Engineer: The target is a UTRA domain-containing protein, with this sequence: LTPTSIVLERKIIPATEGMAKKLDIAQGDDVLYIQRKRMADNIPIMLENNYFSYERYSFLMEEELTDSLYEVLKVQGTLAINPGETALEIVTADDQIAKIMEVAVGTPFFFMDTLINDQNNIPIHVGNQYYLGEVYRFYL

The starting binder is: LINYENAEVNDLPIPYGKMRLEIVSIFDKDTKKKTYLVRILNLKTGKYEKTQTTESVILSLRKGKLIVEFSDGSEFIIEN

The predicted pose of the binder on its target:
Amino acid sequence: LTPTSIVLERKIIPATEGMAKKLDIAQGDDVLYIQRKRMADNIPIMLENNYFSYERYSFLMEEELTDSLYEVLKVQGTLAINPGETALEIVTADDQIAKIMEVAVGTPFFFMDTLINDQNNIPIHVGNQYYLGEVYRFYL
Amino acid sequence: LINYENAEVNDLPIPYGKMRLEIVSIFDKDTKKKTYLVRILNLKTGKYEKTQTTESVILSLRKGKLIVEFSDGSEFIIEN
């Protein structure tokens, strides 16, 4: 059983004030938004939204991203080894999440907010992940 | 069933149903041992219904219930 990822969105958006502060860029700077859905045996199990400084990470536009994002970063000299603040919540699927994850509206997910920094404590990305509640156990 | 293991845990208030699950990591500098203080607050009454120190916490969601498992094998179940 080997999970694989499907890229759902890959686009450039302007940085909000919050994004800019977390990514150490200016408000309005280009942000690369990447949304991926992780599949196990054709079942959606996780949805991730990642936001990168486009200036620093534009090379991600040319990558397939169906496998490990961190291996792609490593090849380009970026080590994702310094995690920032992490928050964990439980949320329920709205219409959009339910459609993407092929579940009923109201289905519970573990929801994480993350910030990941590189080996020099420079931000790589901020983002969030939805983990399907019925399939994940969280060991703290 | 897929296990998520987080090597670094921040203090986590997690609301669910009428409760708020609060997990505070406690690191003893002298023993190098990490434990958790887990408290479960009833948001309607303002009172804690559970307080337990534990060496590990496992969170799972089954049939709309949040299951909190402690290292002694006991559980606290939070209904949605």

Analyst: Every structure and every effect on binding discussed here is a computational prediction, not a measurement.

Engineer: The first step is L59Q. Binder L59 rests against target F110 and makes a backbone hydrogen bond with F138. What happens?

Analyst: Predicted affinity is far lower, so the starting design stays as the template, the best so far. Glutamine keeps those contacts, while binder R62 bonds to the backbone of target G133 and nears the like-charged R137. The likely cost is placing a polar amide against an aromatic surface suited to leucine.

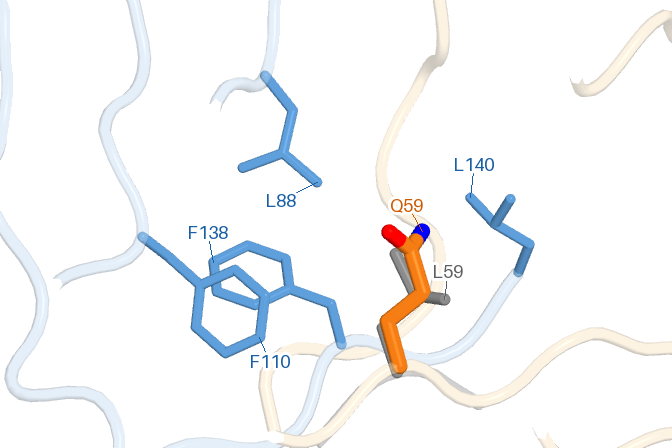
L59Q, with the old side chain in gray, the new one in orange, and target L88, F110, F138 and L140 in blue. These views use one predicted model apiece and draw its polar contacts as dashes; the text goes by what most predictions agree on, which may be fewer bonds.

Engineer: What about N3S with E69K? Binder N3 lies against target Y139, and E69 forms a salt bridge with target R137.

Analyst: That design is less likely to bind, by the model, and is dropped. Serine still touches Y139, but lysine finds no steady partner, and binder R62 again approaches target G133 and R137. The lost salt bridge may matter, though this step cannot separate the edits.

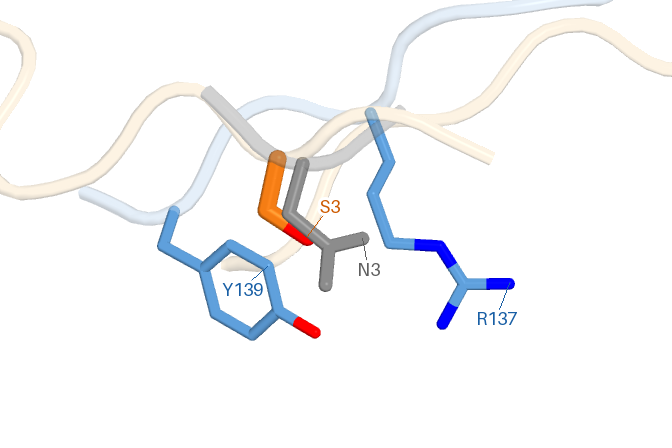
N3S beside target R137 and Y139.

Engineer: Binder L61 sits on a strand, nestled among target I90, P108, F110 and G133. How does L61N fare?

Analyst: It is expected to be a much weaker binder, and the template stands. The binder can no longer be placed with confidence, so its new contacts are unknown. Asparagine is probably too polar for this largely hydrophobic patch.

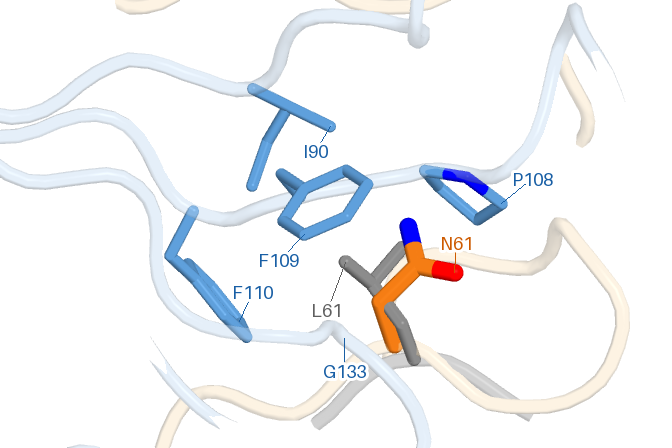
L61N among target I90, P108, F110 and G133.

Engineer: And Y36N? That binder tyrosine leans on target L140.

Analyst: Predicted affinity is about the same, and the edit is not kept. Asparagine only grazes L140. Binder V9 and I23 also lose touch with that residue, while binder L59 reaches it, which may compensate.

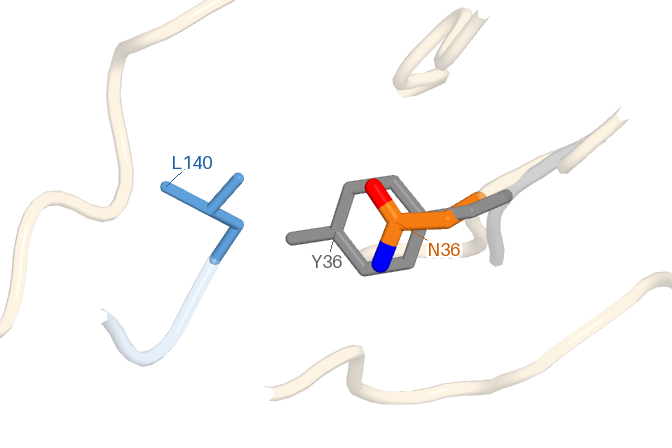
Y36N near target L140.

Engineer: Next is E5M, in the binder's first strand, where the glutamate touches target Y139.

Analyst: Predicted affinity is lower, so E5 stays. Methionine meets target Y131, Y136 and F138 and forms backbone bonds with R137 and Y139, much as binder Y4 does in the template. Binder N3 likewise takes over from I2 at target V135 and Y136. This suggests that the strand slips by one residue to bury the methionine, giving a poorer fit overall.

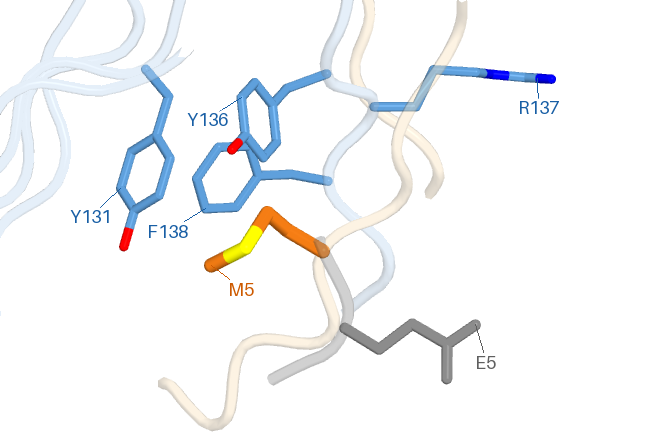
E5M with target Y131, Y136, R137 and F138, the old binder overlaid on the new pose.

Engineer: What do I58L and L59V do together? Binder I58 contacts target R137 and Y139, while L59 meets target F110 and the backbone of F138.

Analyst: The result is expected to be a weaker binder, and neither edit is kept. Both new residues retain those partners, but their surroundings shift. Binder E69 loses its salt bridge, N3 trades Y139 for a hydrogen bond to R137, and binder S56 and S60 reach Y139 and R137, respectively. Both edits are hydrophobic, so shape probably matters along this strand, though either could be responsible.

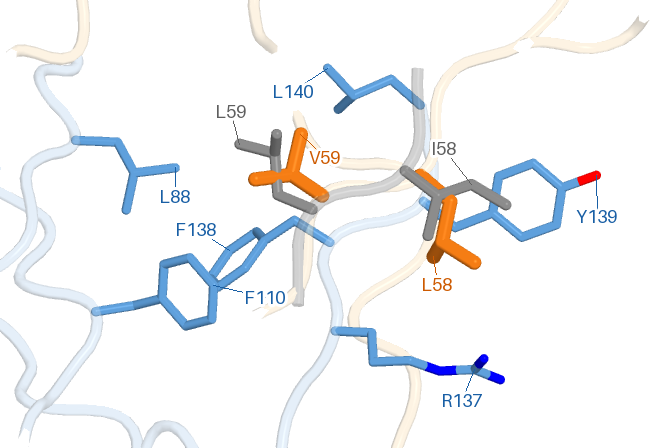
I58L and L59V with target F110, R137, F138 and Y139.

Engineer: The next step pairs L61H with K63S. Binder L61 occupies the patch around target I90 and F110, and K63, in a loop, just brushes target E134.

Analyst: By the model, this design is far less likely to bind, and it is set aside. No reliable pose emerges. A polar histidine in the hydrophobic patch is the likelier cause, given L61N, but K63S may contribute.

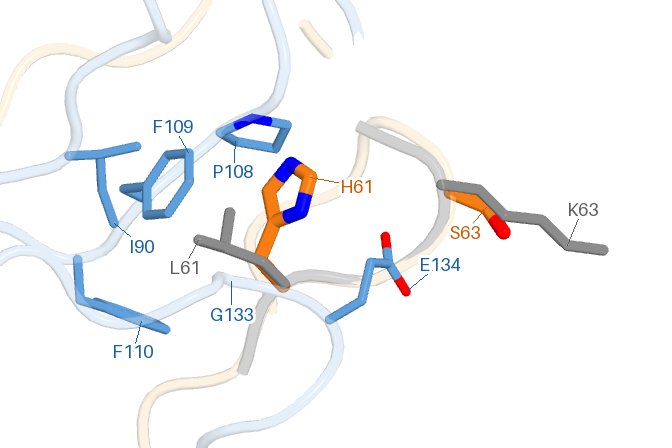
L61H and K63S with target I90, P108, F110, G133 and E134.

Engineer: How about V9W? This valine in a binder loop touches target L140.

Analyst: Predicted affinity hardly moves, and the template keeps valine. Tryptophan makes no lasting contact with the target. Perhaps the loop lets the large ring turn away, and the valine's contact is cheap to lose.

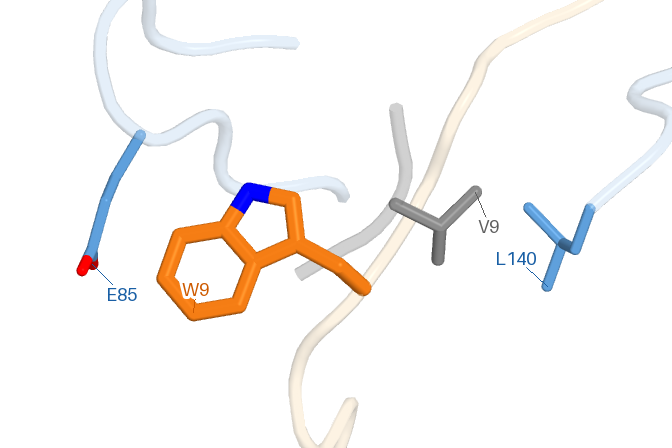
V9W near target E85 and L140.

Engineer: Binder R62 has only glancing contact with target E134. Does R62K change anything?

Analyst: The design is about as likely to bind, by the model, so R62 remains. Lysine skims E134 just as lightly. Keeping the same charge at the edge of the interface plausibly disturbs little.

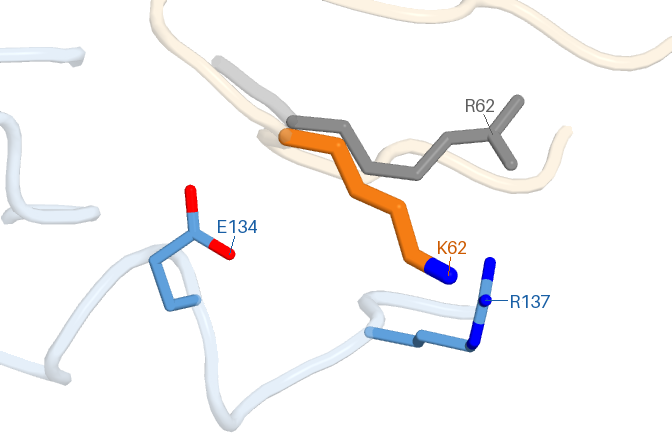
R62K near target E134 and R137.

Engineer: Then V57W. Binder V57, in a loop, sits against target L140 and shares a backbone hydrogen bond with it.

Analyst: Predicted affinity is much lower, and the edit is discarded. The binder's position on the target becomes uncertain. With the backbones so close here, there is probably no room for tryptophan's bulk.

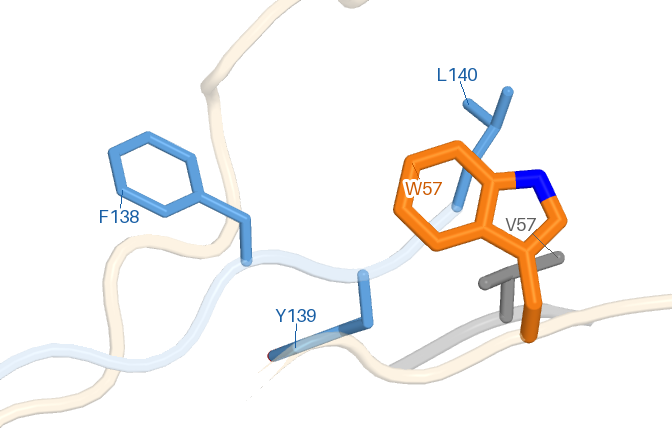
V57W beside target F138, Y139 and L140.

Engineer: What about L12Q? This leucine in a binder loop lies against target A87 and L88.

Analyst: It is expected to be a stronger binder and becomes the template. Glutamine only brushes target A87 and E89, but binder A7 and L59 both gain contact with target L140. The benefit may be indirect, with a polar residue letting the loop settle differently.

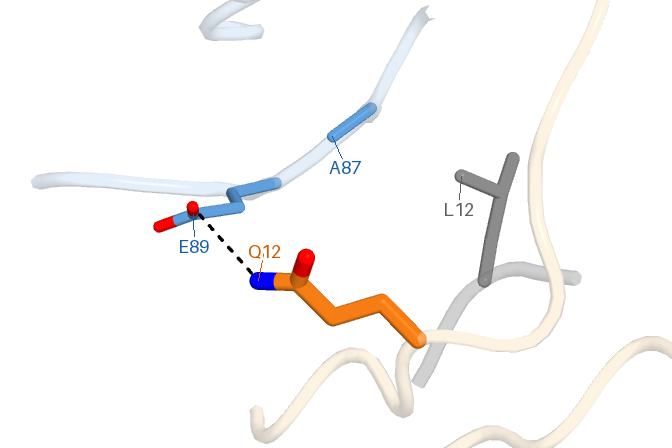
L12Q with target A87 and E89, the old binder overlaid on the new pose.

Engineer: In this template, binder K63 has a backbone hydrogen bond to target E134. What does K63R do?

Analyst: It leaves predicted affinity essentially unchanged and is not carried forward. Arginine keeps the bond, while binder A7 loses contact with target L140. Either long, positive side chain seems to serve.

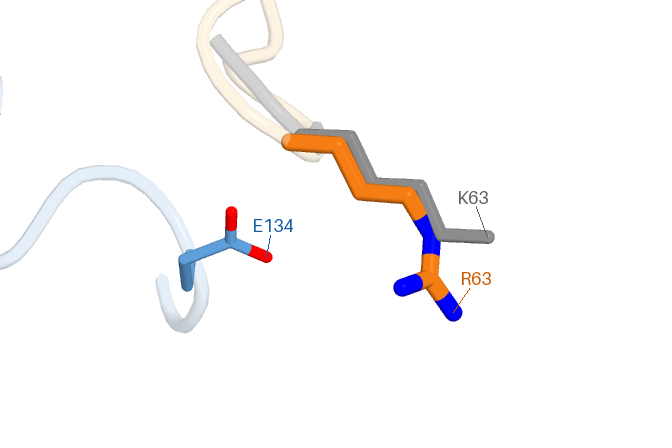
K63R beside target E134.

Engineer: Now V9I with E69K. Binder V9 here touches target L88 and L140, and E69 has its salt bridge to target R137.

Analyst: Predicted affinity is higher, and both edits join L12Q in the template. Isoleucine keeps valine's partners, and lysine has no stable contact. Binder N3 gains a hydrogen bond to R137, S60 settles against it, and N10 meets target T86, while A7 leaves L140. Isoleucine may fill its hydrophobic space better, but neither edit is isolated. Since E69K appears in both a loss and a gain, the salt bridge looks dispensable in at least this setting.

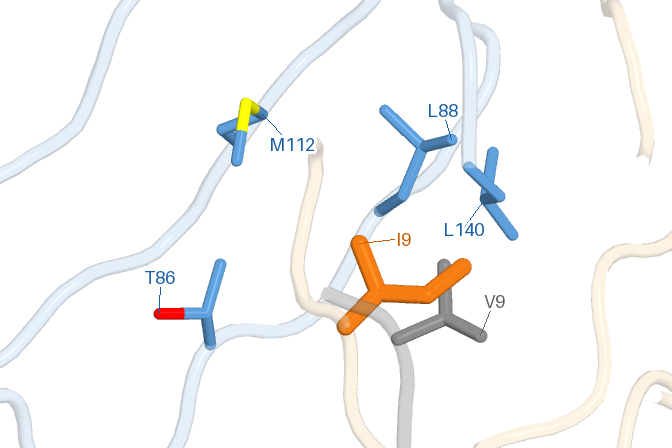
V9I among target T86, L88, M112 and L140.

Engineer: How do Y16F and L61Q fare together? Binder Y16 rests on target I90, and L61 on target I90, P108, F110 and G133.

Analyst: The design is less likely to bind, by the model, so the template holds. Phenylalanine still meets I90, while glutamine keeps the patch except for P108. Binder I14 loses I90, Q12 loses a hydrogen bond it has in the template to target E89, and R62 moves away from target R137. Polarity at position 61 is again the suspect, although Y16F cannot be cleared.

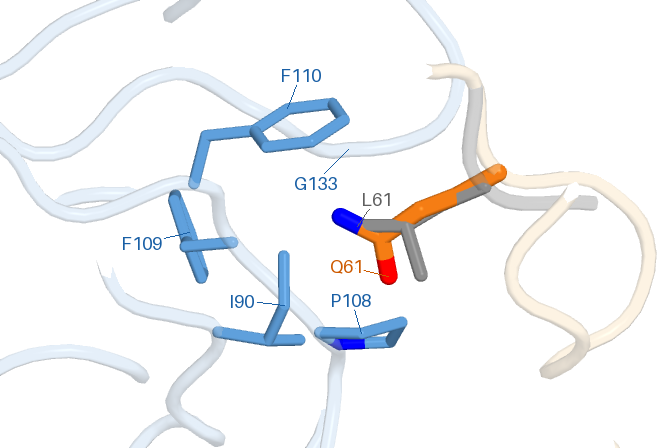
L61Q among target I90, P108, F110 and G133.

Engineer: And Y4I? Binder Y4 lies against target M112, Y131 and F138, with backbone bonds to R137 and Y139.

Analyst: It is expected to bind about equally well, and tyrosine stays. Isoleucine preserves the backbone bonds and the contacts with Y131 and F138, exchanging M112 for target Y136. Strand pairing and hydrophobic cover seem to matter more than the ring itself.

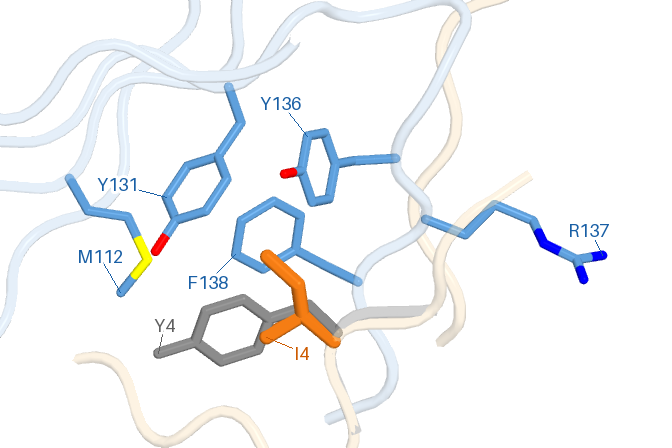
Y4I with target M112, Y131, Y136 and F138.

Engineer: Binder A7, in a loop, bonds backbone to backbone with target Y139. What comes of A7V?

Analyst: There is no real change in predicted affinity, so alanine remains. Valine keeps the bond and adds contact with target F138, Y139 and L140. However, binder N3 loses its bond to target R137 and Y4 leaves target M112, so gains and losses may cancel.

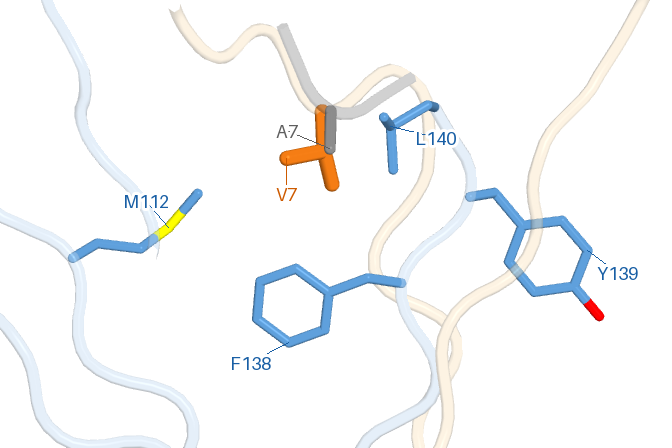
A7V with target M112, F138, Y139 and L140.

Engineer: Next come N3D and N10Y. Binder N3 hydrogen-bonds to target R137 and touches Y139. Binder N10 hydrogen-bonds to target E85, pairs with the backbone of T86, and rests against T86 and A87.

Analyst: A weaker binder is expected, and both edits are dropped. Aspartate forms a salt bridge with R137 and still touches Y139. Tyrosine keeps the backbone bond and lies against E85, but gives up asparagine's other contacts. Those losses may outweigh the new charge pair, though the effects cannot be separated.

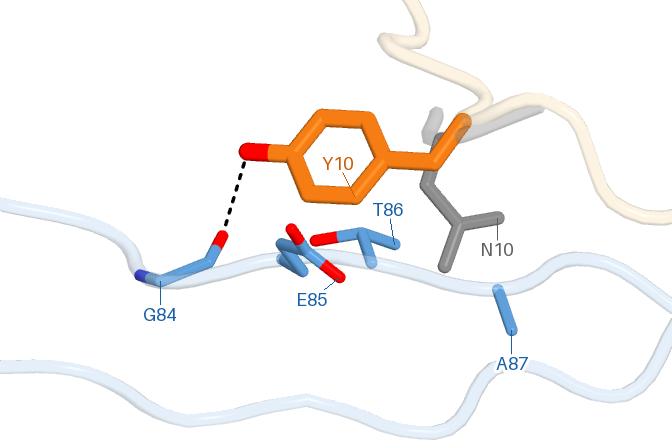
N10Y beside target G84, E85, T86 and A87.

Engineer: What about I2V with L61F? Binder I2 touches target L1, V135 and Y136, with backbone bonds to V135 and R137. Binder L61 fills the patch around target I90 and F110.

Analyst: By the model, binding is about as likely as before, and the template is unchanged. Valine loses only target L1. Phenylalanine keeps all of leucine's partners, binder Y16 reaches target P108, and R62 moves off target R137. The patch apparently accepts a larger hydrophobic residue, unless the edits offset each other.

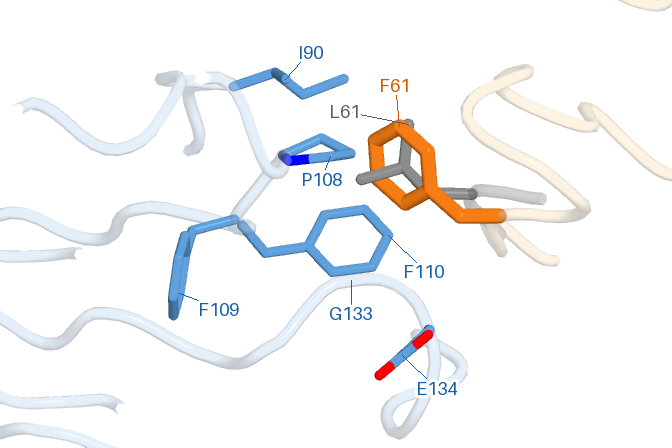
L61F among target I90, P108, F110 and G133.

Engineer: Which design is best overall?

Analyst: The one carrying V9I, L12Q and E69K. Its predicted affinity is far higher than the starting binder's, and its interface is modelled with confidence. Its sequence is: LINYENAEINDQPIPYGKMRLEIVSIFDKDTKKKTYLVRILNLKTGKYEKTQTTESVILSLRKGKLIVKFSDGSEFIIEN

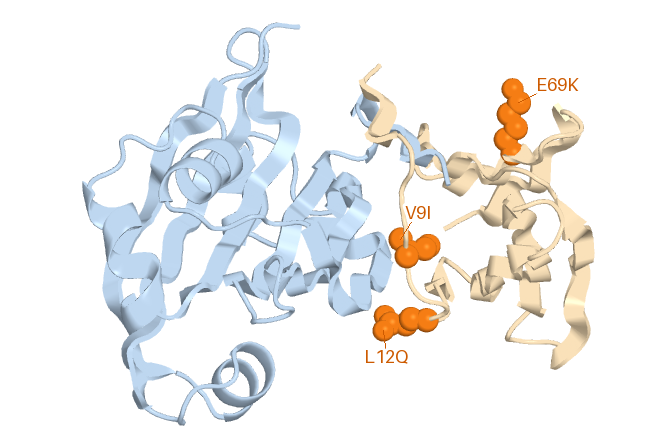
The whole final complex, with the target in pale blue, the binder in pale orange, and the side chains changed by V9I, L12Q and E69K as orange spheres.

Engineer: So what does this target want from a binder?

Analyst: The predictions favor backbone pairing along the target's end segment, V135 to L140, supplied by binder positions 2, 4, 6 and 7 together with 57 and 59. Hydrophobic side chains complete that grip. The clearest preferences are a compact valine at binder 57 against target L140, leucine at 59 against target F110, and leucine or perhaps phenylalanine at 61 in the patch formed by target I90, P108, F110 and G133. Binder position 4 accepts tyrosine or isoleucine.

In the binder loop facing target E85 to E89, the favored combination is isoleucine at 9, a hydrogen-bonding asparagine at 10 and glutamine at 12, though only the glutamine's benefit is shown alone. Binder positions 7, 36, 62 and 63 tolerate the substitutions tried.

The predictions argue against polar residues at binder 59 or 61, great bulk at 57, and methionine at 5, which appears to shift the strand's register. A salt bridge to target R137 is no guarantee of higher predicted affinity, and the best design does without one.